User: The target is bacterial large ribosomal subunit protein uL24: MRVKKGDTVVVIAGKDKGKKGSVVKVFPKANRVLVEGVNVITKHQKPSAMNPQGGIINKEAPVHISNVMPLDPETGKGTRVRTEMKDGKKVRVAVKSGKEI

The starting minibinder is: SIVNELRRLKREKEMEIDENESRIKILEKKLSKASPKDEKRRKQLSREIDYHYLEIVELEEEIKMLERLEAEQ

Co-folded model of the target and the binder:
Amino acid sequence: MRVKKGDTVVVIAGKDKGKKGSVVKVFPKANRVLVEGVNVITKHQKPSAMNPQGGIINKEAPVHISNVMPLDPETGKGTRVRTEMKDGKKVRVAVKSGKEI
Amino acid sequence: SIVNELRRLKREKEMEIDENESRIKILEKKLSKASPKDEKRRKQLSREIDYHYLEIVELEEEIKMLERLEAEQ
């Protein structure tokens, strides 16, 4: 399963199952993706010279690619994708709907 | 020079990324050996891995800021 920056995905497993979000960043070597609104972790930021306040922050941590699927824009559900040729260019389409993503 | 100091700070953060990646490899190995039924240990290991990935994301953002500052010199 291939996911790229800018894709809309749905979480298919784990605590965030059913959540949808945009891929902000891809970690190819780790097979992980950073998805907006998914896998939000609370972190205590220690006071430092640059940030003497410190504080509690919430930030998304990357999730393993096996936990997400690209979203089919026509059905609103997770889908596999395939590559087709359109006007001499490769495009990605949802397998069941045939809709370009 | 300012440029040399910016490049030094960037290299420091790149080293920190490598350290986090190395720690993740160790934690992933531990996770692969942990009993599937020991849910508490597996959740703890997964949380530690997530924190290291979050640190990498923050370090990459800091590197981008340093690269922007260097380009402005």

All structures, and all verdicts on whether binding rises, falls or holds, are computed rather than measured.

In the first trial, could K13→A/E58→L give the binder a tighter hold?

Advisor: Yes, a tighter hold is predicted, and this becomes the parent sequence. Binder E58 forms a salt bridge with target K43, whereas L58 rests against target K43, I57 and K59. Leucine plausibly suits this patch of isoleucine and lysine hydrocarbon stems. Position 13 makes no lasting contact, though its edit may contribute.

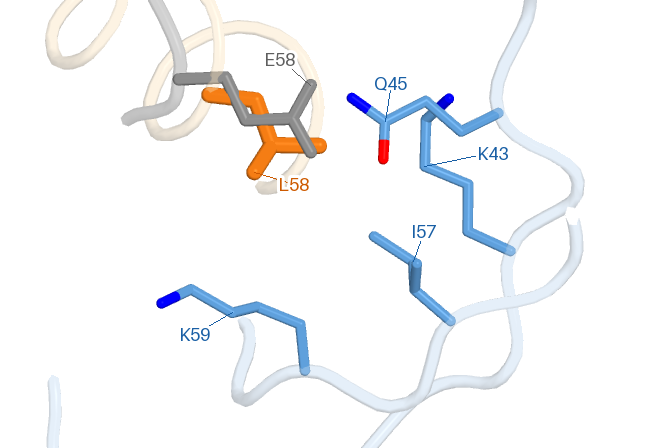
E58→L near target K43, I57 and K59, with the old side chain gray, the new one orange and target residues blue. In every panel, a dashed line is a polar contact in that particular model; the text counts only contacts that most of the models share.

User: Does D50→Y/E62→Q give better affinity than the parent sequence has?

Advisor: No, predicted affinity is far poorer. Binder D50 normally pairs with target R32 and hydrogen-bonds to N39, while binder E62 touches target M50. The variant cannot be placed reliably, so blaming the lost aspartate is an inference.

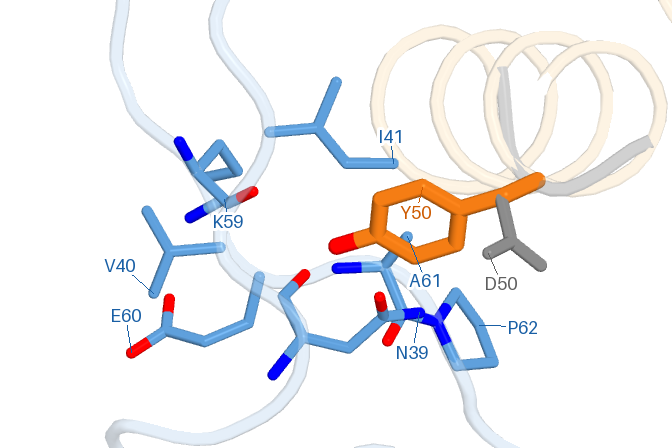
D50→Y, overlaid on the parent's pose, near target N39, I41 and A61.

User: Could L58→Q/E60→W/M65→Y/L66→F boost binding?

Advisor: No, it is expected to reduce binding. Q58 trades leucine's packing for contact and a hydrogen bond with target Q45, and W60 touches target K25 without the former salt bridge. Y65 still meets target M50, and F66 meets target A49. No single edit can be blamed.

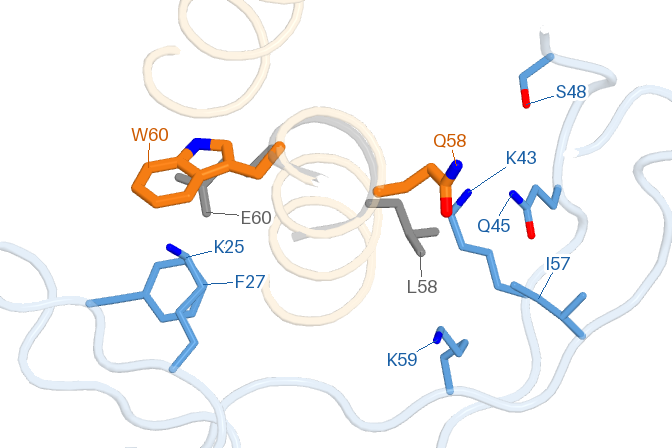
L58→Q/E60→W near target K25, Q45, I57 and K59.

User: Could D50→E/E55→R tighten the hold?

Advisor: No, the modelled hold is far looser, with no dependable pose. R55 puts a positive charge where E55 pairs with target K43, suggesting repulsion. E50 stays acidic but may be too long to fit target R32 and N39.

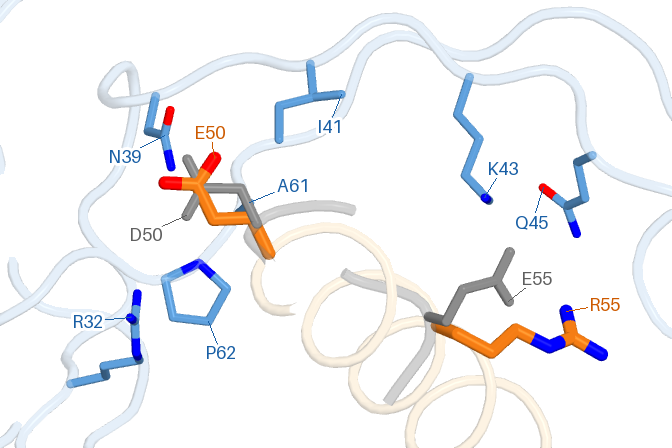
D50→E/E55→R near target R32, N39 and K43.

User: Does L6→Y/L9→M/M15→K/R41→Y improve affinity?

Advisor: Yes, predicted affinity is far better, making this the parent sequence. None of these positions steadily touches the target, before or after. Binder E62 shifts its packing from target M50 to S48 and A49, and hydrogen-bonds to the A49 backbone. The effect may be indirect; the contacts do not explain its size.

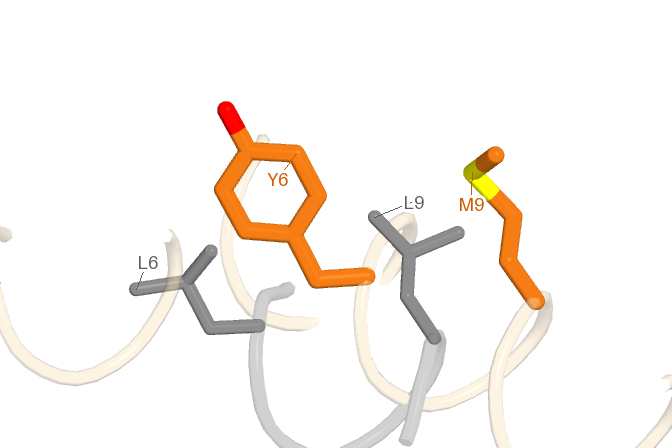
L6→Y/L9→M, with no target residue near enough to show.

User: Could Y6→L/Y53→A strengthen binding?

Advisor: No, binding is predicted to weaken. Binder Y53 lies against target A30, R32 and P62, but alanine reaches only P62, and binder D50 loses its bridge to R32. The missing ring probably matters, although reverting position 6, away from the interface, may also hurt.

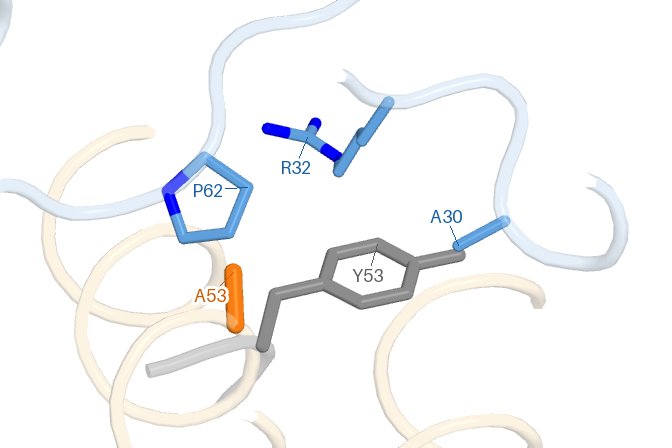
Y53→A near target A30, R32 and P62.

User: Could E16→R/E61→K give a firmer grip?

Advisor: No, the computed grip is looser. Binder E61 touches target M50, whereas K61 has no stable partner, perhaps because nearby target K59 repels it. Position 16 stays out of contact.

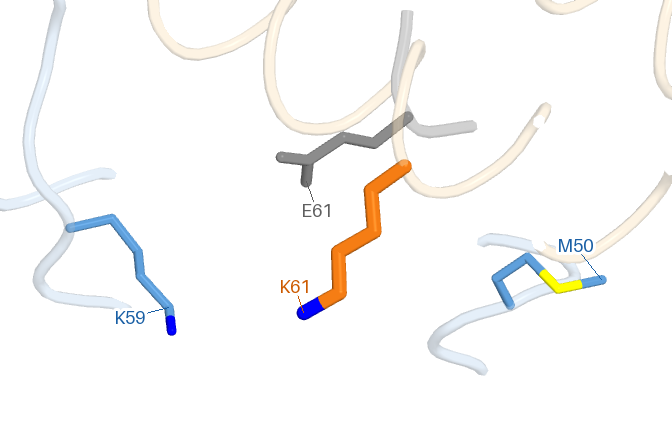
E61→K near target M50 and K59.

User: Does S46→N/Y53→F raise affinity?

Advisor: No, predicted affinity is about equal, so the parent sequence stays. F53 keeps tyrosine's contacts with target A30, R32 and P62, suggesting that the hydroxyl is dispensable. Neither residue at position 46 engages the target.

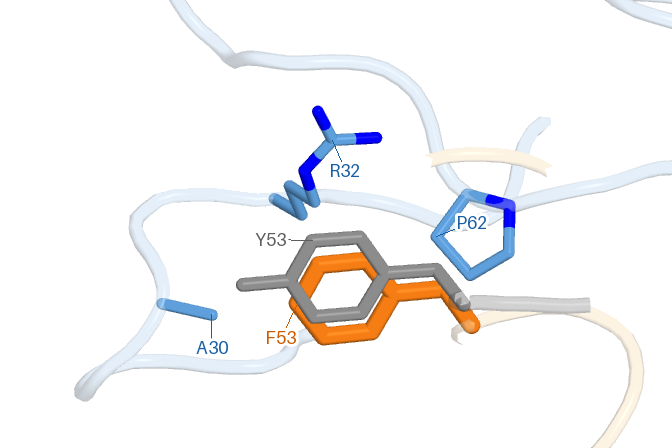
Y53→F near target A30, R32 and P62.

User: Could E60→Y/K64→E boost binding?

Advisor: No, reduced binding is expected. Position 60 exchanges its salt bridge with target K25 for packing against target F27. E64 removes a positive charge near K25 but finds no partner, and any relief apparently fails to compensate.

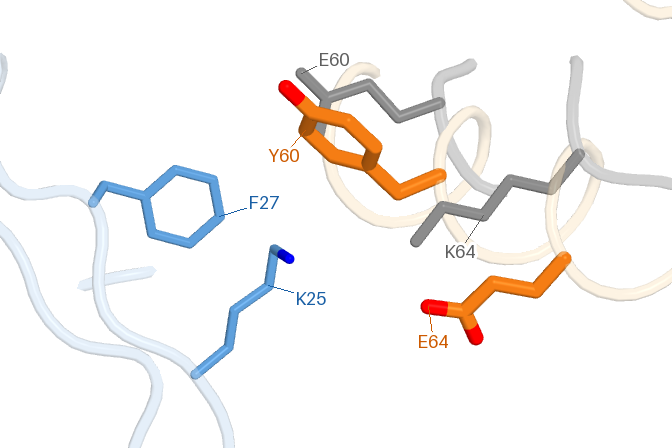
E60→Y/K64→E near target K25 and F27.

User: Could L54→S/V57→W make the hold tighter?

Advisor: No, the predicted hold is far looser. Binder L54 nestles among target I41, K43, K59 and A61; serine keeps only the A61 packing and hydrogen-bonds to K43. Position 57 moves from target F27 and P62 to K25, L34 and K59. Polarity at 54, bulk at 57 or both could be responsible.

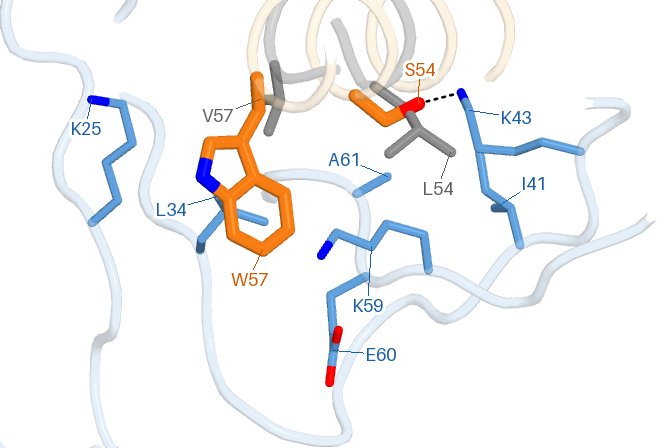
L54→S/V57→W near target K25, L34, I41, K43 and K59.

User: Does E62→W/L66→A give better affinity?

Advisor: No, computed affinity is poorer. W62 leans on target M50 but loses glutamate's hydrogen bonds to the backbone of target A49 and M50. A66 no longer reaches A49, and binder M65 also lets go of this loop.

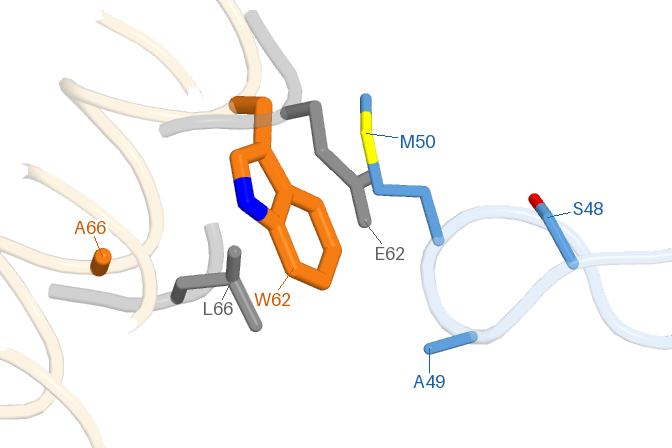
E62→W/L66→A near target S48, A49 and M50.

User: Could Y53→I/L69→F enhance binding?

Advisor: No, predicted binding drops sharply. I53 retains target R32 and P62 but swaps A30 for F27, and binder D50 loses its hydrogen bond to target N39. F69 loses leucine's glancing contact with target A49. A branched side chain at 53 may substitute poorly for a flat ring.

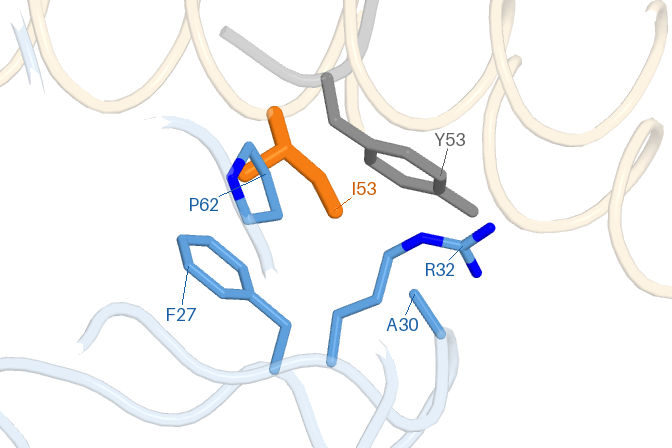
Y53→I near target F27, A30, R32 and P62.

User: Could E21→K/Y53→E tighten the grip?

Advisor: No, the modelled grip is far looser. E53 forms a salt bridge with target R32 but leaves A30 and P62. The binder shifts, and its D50 and E60 lose their salt bridges, so E53 may be competing with D50 for R32. Position 21 remains off the interface.

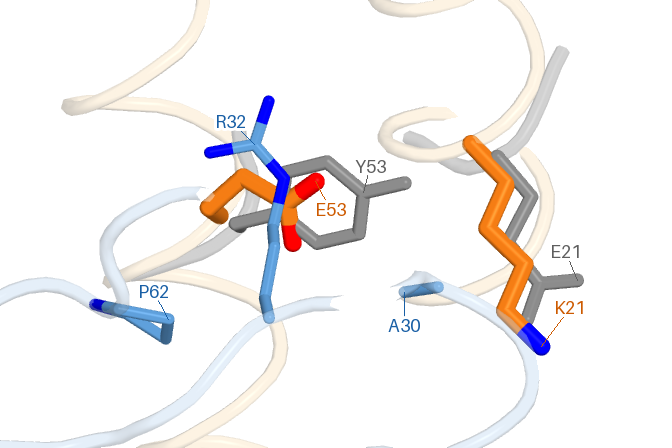
E21→K/Y53→E, shown with target A30, R32 and P62.

User: Does E55→Q/E60→Q improve on the parent sequence's affinity?

Advisor: No, predicted affinity is poorer. The salt bridges to target K43 and K25, respectively, become hydrogen bonds. Neutral amides probably attract these lysines less, though the two edits are not separated here.

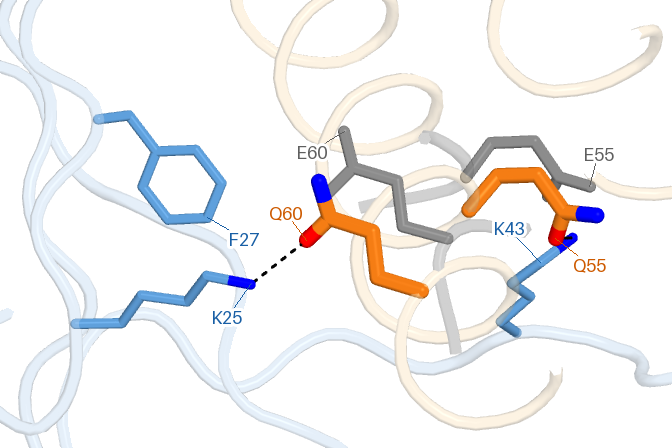
E55→Q/E60→Q near target K25, F27 and K43.

User: Could I49→Y/D50→T/M65→F/L66→F boost binding?

Advisor: No, binding is expected to fall steeply, and no trustworthy pose emerges. In the parent sequence, I49 grazes target R32, D50 engages target R32 and N39, and M65 and L66 meet the target loop around A49. Losing D50 is again a suspect, but three new rings could also interfere.

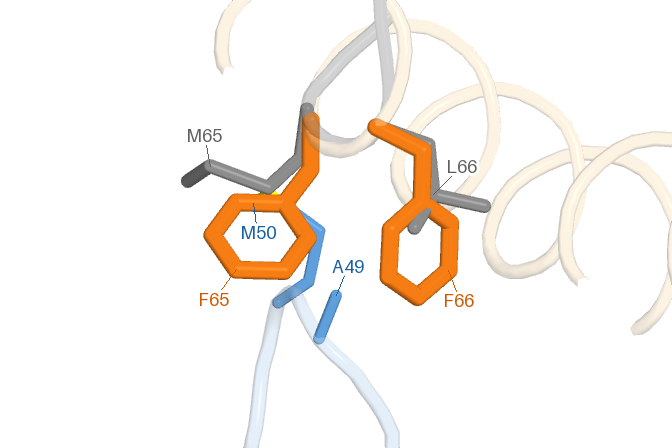
M65→F/L66→F, overlaid on the parent's pose, near target A49 and M50.

User: Could L54→A/E60→Q give a tighter hold?

Advisor: Yes, a tighter hold is predicted, and both edits are kept. A54 gives up target A61 but still touches I41, K43 and K59, while Q60 replaces the salt bridge to target K25 with a hydrogen bond. Binder Y51 gains a hydrogen bond to the target H44 backbone, and binder V57 reaches target L34. Alanine may let the helix settle closer, but neither edit is tested alone.

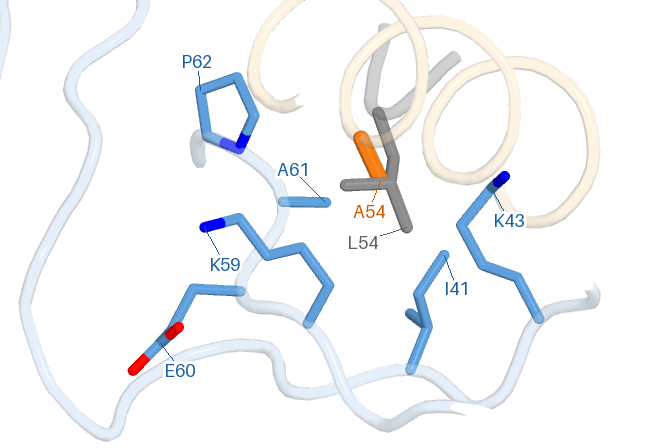
L54→A near target I41, K43, K59 and A61.

User: Which design is best overall?

Advisor: The one carrying L6→Y/L9→M/K13→A/M15→K/R41→Y/L54→A/E58→L/E60→Q, which has a confidently modelled interface and is predicted to bind far better than the start.

Its sequence is: SIVNEYRRMKREAEKEIDENESRIKILEKKLSKASPKDEKYRKQLSREIDYHYAEIVLLQEEIKMLERLEAEQ

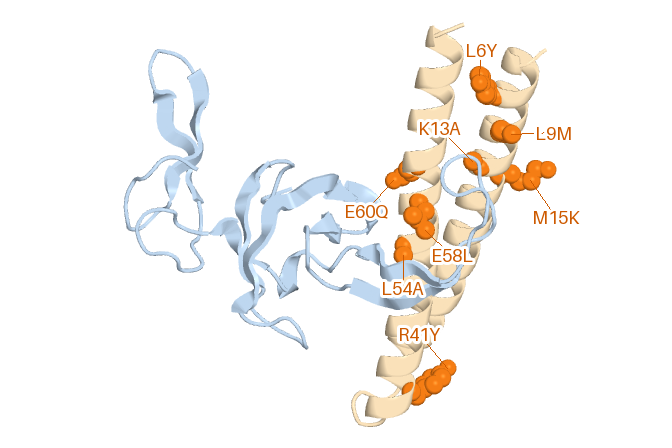
The final complex, with the target pale blue, the binder pale orange and side chains that differ from the start as orange spheres.

User: What does this target want from a binder?

Advisor: The predictions favor an interface on the binder's second helix that combines acids with nonpolar packing. Binder D50 meets target R32 and N39, binder E55 and E61 pair with target K43 and K59, and binder E62 bonds to the target A49 backbone.

For packing, they favor tyrosine or phenylalanine at 53 against target A30, R32 and P62, along with binder Y51, A54, V57, L58 and M65. Glutamine at 60 serves for target K25, at least alongside A54. Positions outside the interface can matter too.

Although the edits come in groups, the predictions argue against replacing D50, removing the ring at 53, putting positive charges at 55 or 61, making 54 or 58 polar, or adding bulky aromatics at 57, 60, 62, 65 or 66.